Minibinder design against the HEPN domain-containing protein

The target is a HEPN domain-containing protein.

Target sequence: MDYERLPSTWVIEEARAFLRAAQILEQGASNGDFHLYWPAVMNSALVSELLLKSFLVEADPRFPRSEYDPEGHLRLVAGLPGNRHGLMDLYNAIPIELANQLRETSERLAPGFQLEKWITASSKLFVGTRYPYEANSVQAVDLDVLKLAPHLDQVLEEMTRQPVSARL

Starting binder: MSEKVIVTLLVETKSGRPIIISFMVPKALAEKAIKEIAEKAEKIETENPDDFIEIFEEILEEVEEEYEEELEE

Backbone model:
């Protein structure tokens, strides 16, 4: 594991399991079980959270990489906002050089993709009551939010494409 | 009359973007609510889901008020 490289491929790989789950749920929903769109969207938002956090980790000094523990462990960097559902807060915490690469790569791979719009929309999914008993509650979401996590995955794959071995 | 069901509809904006909408309604009113929401959805020009929510909440309130008035007669 290469702790000096961001975005962290370890965190990205962890997020990809949830991306596969979201895609399975989306497929089920598209076949007519529309209630499945809600867990699909929730899993997709979690993927986006993890992918943004992949810019915000460092080696945990309590669990250093060694011959007998070659993977070590990661932790979030200090000073991050405590809001676990604040995707825009995570996005805005990304170091400026990496944030510029993220934006440039995002535009190159998908010209006109409204990255910040869909980050904002995904962060709003946990706000409010899902099934309030005493109100005529309506929930609505633009299903295009499901495009954010796969897009971020492709962007981060591109940003990590230059492994050290490619220079040899 | 107090038993409620959750209804989920897939609607499409004028620009072709899919919106998923869920609401809770008394079971006796579900067919009426679905019909009125579907008819209104075809006429909605906004792309903002918060605007959809407000419009559909008003429809649900009207449907429930009409039903309650009919029961009291």
């Amino acid at each position: 594991m290469d702790y000096e490289r961001l975005p962290s491929t370890w965190v990205i790989e962890e997020a990809r399991a949830f991306l596969r789950a979201a895609q399975i749920l989306e497929q089920g929903a598209s076949n007519g079980d529309f209630h499945l769109y809600w867990p699909a969207v929730m899993n997709s938002a979690l993927v986006s959270e993890l992918l943004l956090k992949s810019f915000l980790v460092e080696a945990d000094p309590r669990f250093p990489r060694s011959e007998y523990d070659p993977e070590g462990h990661l932790r979030l960097v200090a000073g991050l906002p405590g809001n676990r559902h604040g995707l825009m807060d995570l996005y805005n915490a990304i170091p400026i050089e990496l944030a510029n690469q993220l934006r440039e790569t995002s535009e190159r791979l998908a010209p006109g993709f409204q990255l910040e719009k869909w980050i904002t929309a995904s962060s709003k999914l946990f706000v409010g009551t899902r099934y309030p008993y005493e109100a005529n509650s309506v929930q609505a979401v633009d299903l295009d939010v499901l495009k954010l996590a796969p897009h971020l995955d492709q962007v981060l794959e591109e940003m990590t494409r230059q492994p050290v071995s490619a220079r040899l | 009359m107090s038993e409620k069901v959750i209804v989920t509809l897939l609607v499409e904006t004028k620009s072709g973007r899919p919106i998923i909408i869920s609401f809770m309604v008394p079971k006796a009113l579900a067919e009426k609510a679905i019909k009125e929401i579907a008819e209104k959805a075809e006429k909605i020009e906004t792309e903002n889901p918060d605007d959809f929510i407000e419009i559909f909440e008003e429809i649900l309130e009207e449907v429930e008020e009409e039903y309650e008035e009919e029961l009291e007669e």

Nothing here is measured; all structures and effects on binding are a model's predictions.

Round 1 makes four replacements in the binder: I to N at position 20, S to V at 22, E to M at 57 and E to T at 64. I20 rests against target F34, Y37, W38 and L143, S22 hydrogen-bonds to target W38, E57 meets target V138, and E64 grazes target N136. Swap these in and the predicted binding ends up far weaker, so the starting design remains the incumbent. The model cannot place the variant reliably. A polar asparagine in a hydrophobic patch is a plausible cause, though it is not tested alone.

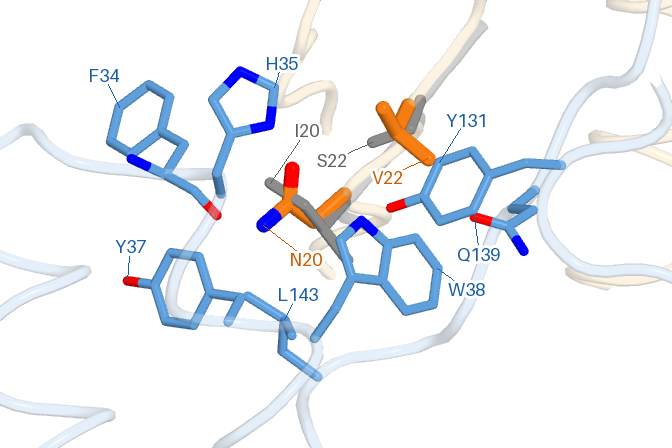
S to V at 22 and I to N at 20, overlaid on the earlier pose near target F34, Y37 and W38, with old side chains gray, new ones orange and target residues blue. The close-ups each come from a single predicted structure, whose polar contacts are dashed; some don't hold up in repeat predictions, and the text doesn't count them.

Round 2 tries T to S at position 8, I to A at 19 and S to H at 22. T8 contacts target F34 and H35, I19 lies on target V141 and D142, and S22 meets target W38. Introducing the three leaves predicted affinity about unchanged, and the incumbent stays. S8 adds a hydrogen bond to target W38 while H22 loses one, and A19 only skims the surface. Gains and losses may cancel.

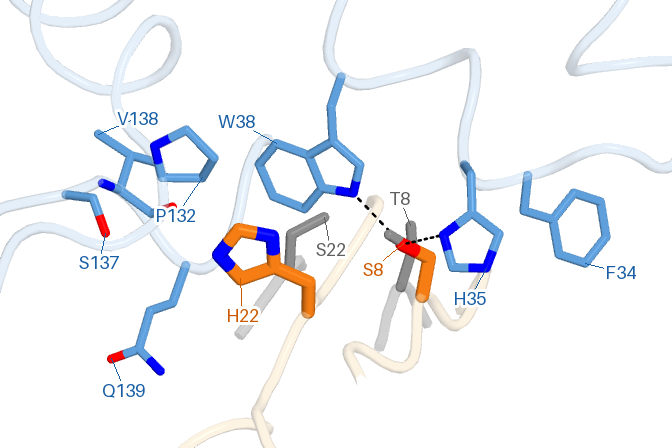
S to H at 22 and T to S at 8, with target F34, H35, W38 and Q139.

Round 3 changes I to R at position 21, F to D at 56 and E to H at 61. I21 brushes target V138 through A140, F56 leans on target V138, and E61 has no steady partner. The variant complex is predicted to bind less tightly than the incumbent and is dropped. No dependable pose emerges; charging two hydrophobic positions may unsettle the binder's own packing.

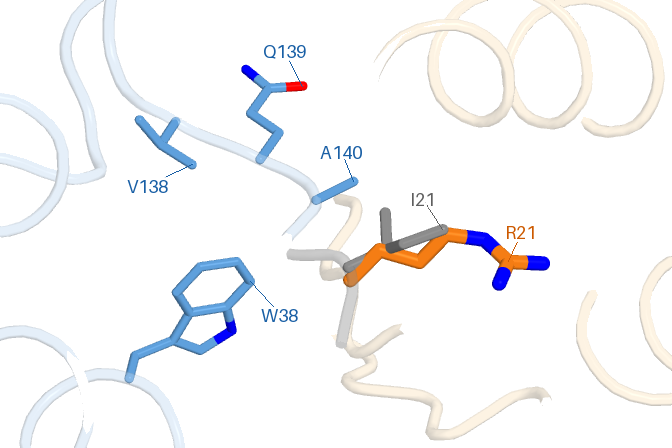
I to R at 21, with target V138, Q139 and A140.

Round 4 pairs T to S at position 8 with P to K at 18. T8, on the first strand, touches target F34 and hydrogen-bonds to target H35; P18, on the second, pairs backbones with target L143. Computed scoring places the variant above the incumbent, and both replacements carry forward. Those contacts persist, and binder L10 now reaches target L143. Removing proline may relax the strand, but neither replacement is isolated.

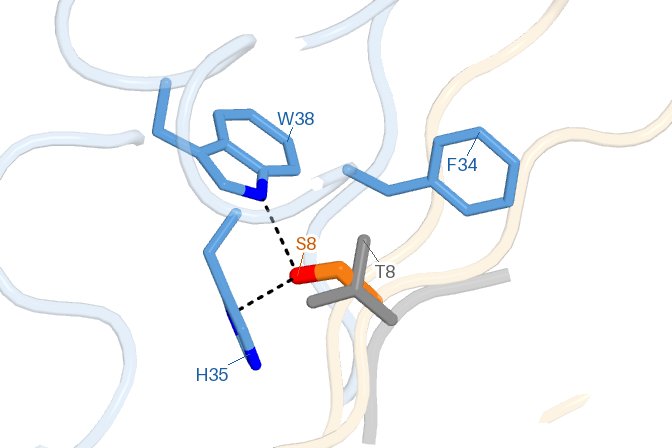
T to S at 8, with target F34, H35 and W38.

Round 5 tests V to L at position 7 and L to F at 9, where the old residues just graze target H35 and F34, respectively. Versus the incumbent, the variant is expected to bind about equally well, and it is not kept. L7 stays marginal and F9 finds no lasting contact, suggesting that these positions contribute little directly.

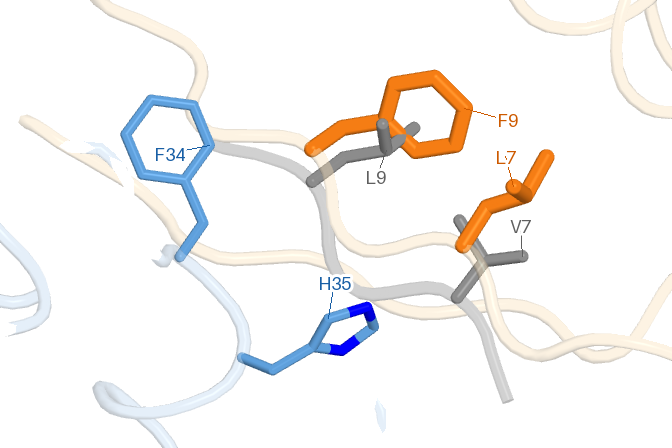
V to L at 7 and L to F at 9, with target F34 and H35.

Round 6 brings I to D at position 20, S to I at 22 and P to Y at 49. I20 sits in the target's hydrophobic patch, S22 lies against target W38, and P49 skims target A140 through D142. In terms of predicted binding, this is a step backward, and the incumbent holds. The pose is uncertain. As in round 1, a polar residue at 20 accompanies a branched one at 22, and either could be responsible.

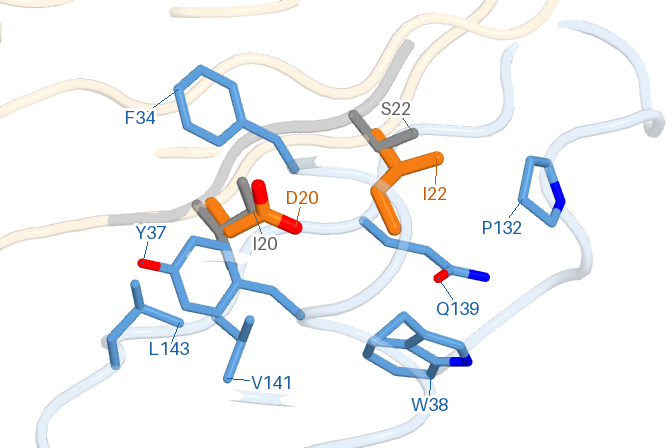
I to D at 20 and S to I at 22, with target F34, Y37, W38 and L143.

Round 7 alters the second helix: D to L at position 50, F to H at 56 and L to N at 60. D50 forms a salt bridge with target K124, while F56 and, faintly, L60 touch target V138. With these swaps the design ends up a weaker predicted binder and is set aside. The salt bridge goes, H56 only grazes target Q139, and binder F23 and E57 also lose their packing against target V138. Uncovering that valine probably adds to the cost.

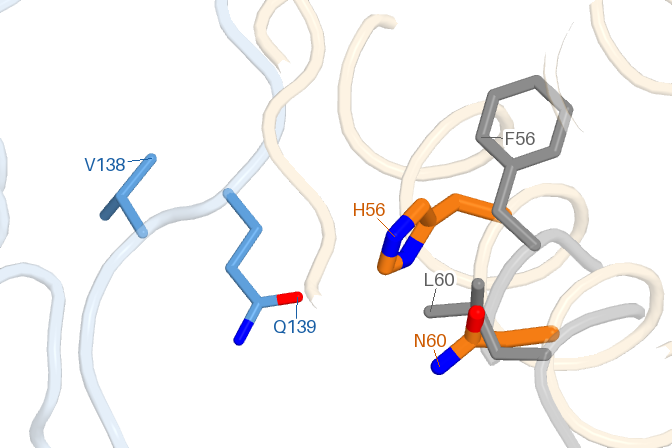
F to H at 56 and L to N at 60, with target V138 and Q139.

Round 8 tries L to V at position 10, I to L at 19 and I to V at 21. L10 contacts target F34, Y37 and L143, I19 meets target V141 and D142, and I21 makes only glancing contact. Introducing them increases predicted affinity, giving a new incumbent. The new residues keep much the same partners, and binder F56 gains target A140. These modest changes of shape may improve the fit, though the contacts single out none of them.

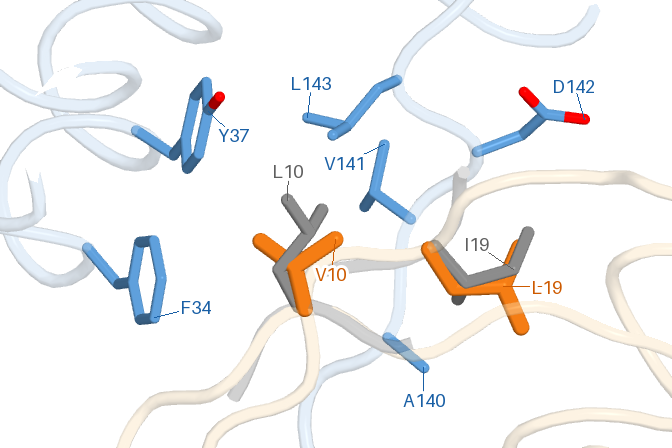
L to V at 10 and I to L at 19, with target F34, Y37, D142 and L143.

Round 9 combines R to Q at position 17, P to M at 49, F to I at 52 and E to I at 64. R17 makes salt bridges with target D142 and D144, F52 brushes target A140, and P49 and E64 lack steady contacts. The modelled complex binds more tightly than the incumbent, and all four are adopted. Q17 hydrogen-bonds to target D142, M49 covers target A140 and V141, and binder E57 and L60 gain contacts along target N136 to V138. I52 and I64 touch little. A better seated helix may outweigh the lost salt bridges.

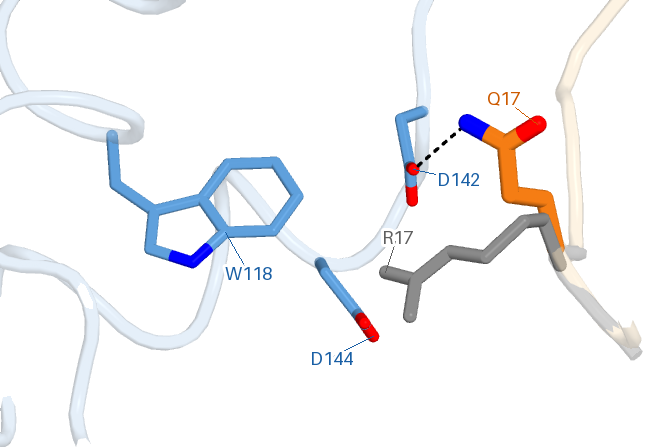
R to Q at 17, with target D142 and D144.

Round 10 changes L to K at position 19 and L to F at 60. The leucines rest on target D142 and N136, respectively. Scoring places the variant far below the incumbent in predicted binding, and it is dropped. K19 forms a salt bridge with target D142 and F60 keeps target N136, but binder Q17 loses its hydrogen bond and binder E47 its salt bridge to target K117. The new charge pair may displace more than it supplies, although the bulkier F60 could share the blame.

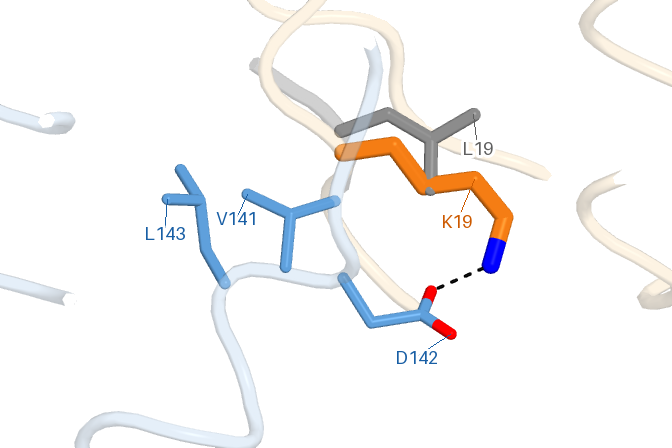
L to K at 19, with target V141, D142 and L143.

Round 11 tests I to L at position 6 and K to E at 43. I6 touches target H35, while K43, on the first helix, has no steady target partner. Versus the incumbent, this is probably an equally good binder in the model, and the incumbent stays. L6 adds target P132 and binder E57 gains a salt bridge with target R130, but the extra contacts bring no evident benefit.

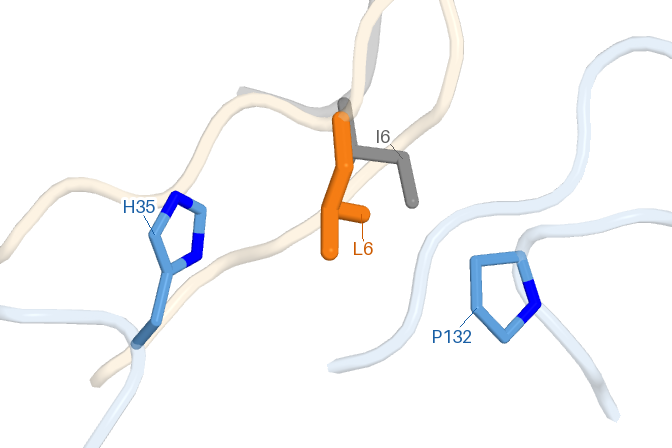
I to L at 6, with target H35 and P132.

Round 12 makes Q to N at position 17, L to I at 19, F to K at 23 and E to Q at 57. Q17 and L19 engage target D142; E57 and, lightly, F23 meet target S137 and V138. For predicted binding, this is a large step backward, and nothing is kept. There is no reliable pose to interpret. Isoleucine at 19 is tolerated in earlier designs, so suspicion leans toward the shortened residue 17 or the charge at 23.

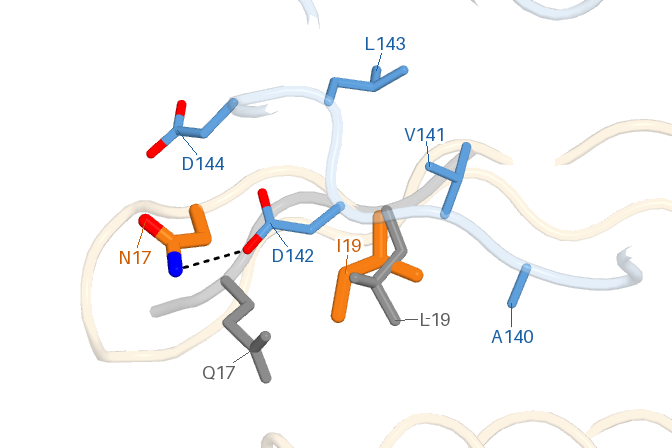
L to I at 19 and Q to N at 17, with target V141, D142 and D144.

Round 13 tries V to I at position 5, L to I at 9 and E to K at 42. Of these residues only L9 brushes the target, at F34. Swap them in and the design is predicted to bind much like the incumbent, which stays. Contacts are unchanged, as seems reasonable for positions largely outside the interface.

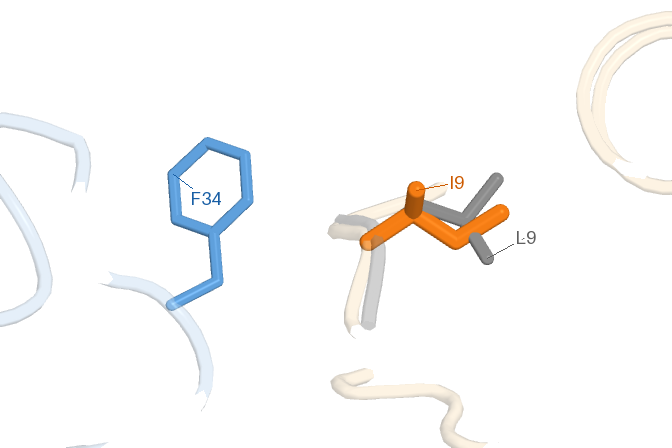
L to I at 9, with target F34.

Round 14 pairs L to Y at position 19 with I to L at 20. L19 lies on target D142, and I20 contacts target F34, Y37, W38, V141 and L143. Introducing the pair sharply decreases predicted affinity, so it is discarded. Y19 still meets target D142, and L20 keeps its backbone bond to target V141 but misses target F34. Isoleucine's branching may matter to the fit, though the large tyrosine cannot be excluded.

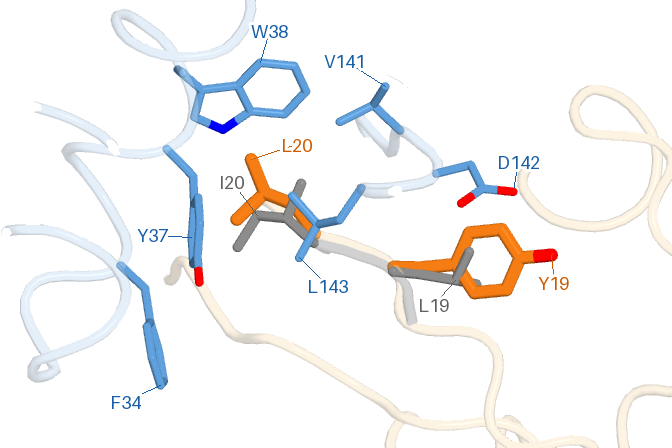
I to L at 20 and L to Y at 19, with target F34, Y37, W38 and D142.

Round 15 changes S to Q at position 8, L to V at 19 and I to V at 20. S8 touches target F34 and H35, L19 meets target D142, and I20 spans the hydrophobic patch. The resulting complex is computed to bind less tightly, and the incumbent stands. Q8 contacts target H35 and W38, V19 hardly reaches the target, and neither Q8 nor V20 packs against target F34. Losing cover on that ring is again a likely cost.

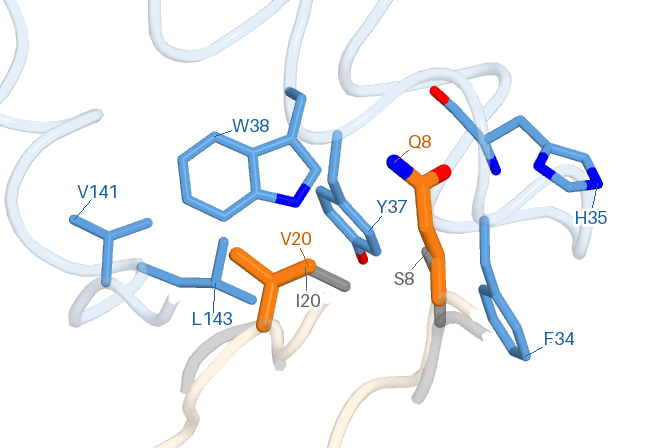
I to V at 20 and S to Q at 8, with target F34, H35 and W38.

Round 16 tests I to N at position 6 and E to Q at both 57 and 61. I6 touches target H35, E57 hydrogen-bonds to the backbone of target V138, and E61 grazes target N136. Computed scoring puts the variant about level with the incumbent, which is retained. N6 keeps its partner, Q57 loses the hydrogen bond, and Q61 gains one to target N136, perhaps an even trade.

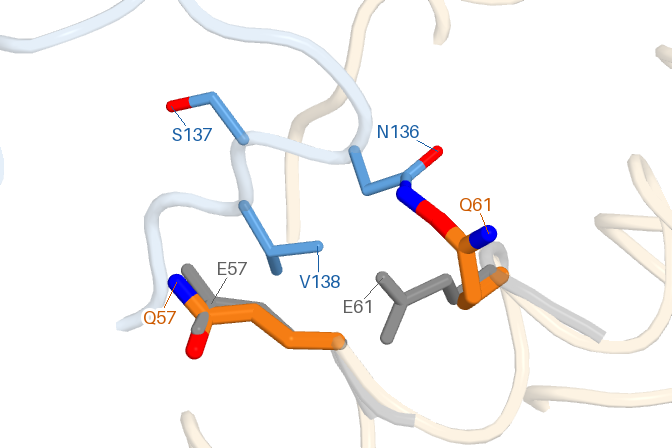
E to Q at 57 and 61, with target N136, S137 and V138.

Round 17 combines I to L at position 20, S to P at 22, I to L at 53 and E to L at 61. I20 fills the hydrophobic patch, S22 hydrogen-bonds to target W38 and the backbone of target Q139, and I53 and E61 touch only lightly. Versus the incumbent, the variant is expected to be much the weaker binder and is dropped. L53 gains packing with target A140, but L20 again misses target F34 and P22 loses both hydrogen bonds. Proline has no backbone NH to donate, so weakened strand pairing probably compounds the poorer fit.

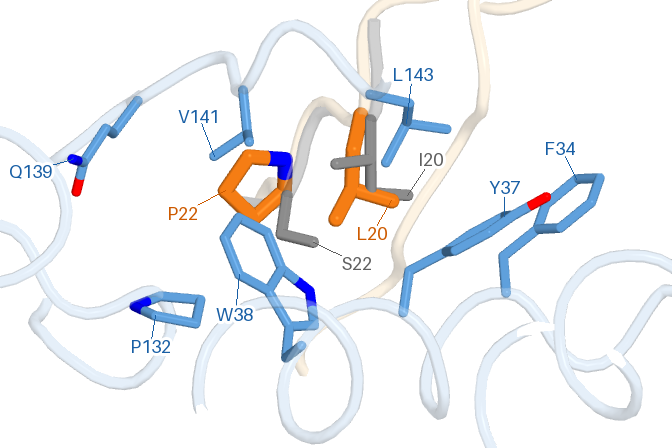
I to L at 20 and S to P at 22, with target F34, W38 and Q139.

The best design is the round 9 incumbent, which carries the replacements of rounds 4, 8 and 9 and is predicted to bind far better than the start.

Final binder: MSEKVIVSLVVETKSGQKLIVSFMVPKALAEKAIKEIAEKAEKIETENMDDIIEIFEEILEEVIEEYEEELEE

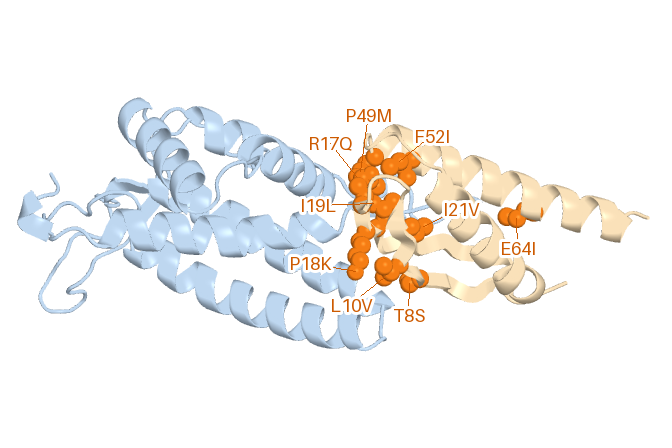
The whole final complex, target pale blue and binder pale orange, with side chains that differ from the start as orange spheres.

The predictions favor a binder strand whose positions 18, 20 and 22 pair backbones with target L143, V141 and Q139. At its center they favor isoleucine at 20, against target F34, Y37, W38, V141 and L143. Every variant with N, D, L or V there fares worse, although always alongside other replacements. Binder S8 and V10 help cover target F34, and S22 hydrogen-bonds to target W38. Beside target D142, the favored design has Q17 for a hydrogen bond and a medium aliphatic residue, L19. On the binder's second helix, nonpolar M49, F56 and L60 lie along target N136 to V141.

The changes to avoid, each inferred from grouped replacements, are polar or reshaped side chains at binder position 20, proline or branched residues at 22, lysine or tyrosine at 19, and polar residues at 56. Conservative changes at 5, 6, 7 and 9 make little predicted difference. Preserving the strand pairing and the cover over target F34 and V138 appears to matter more than adding salt bridges.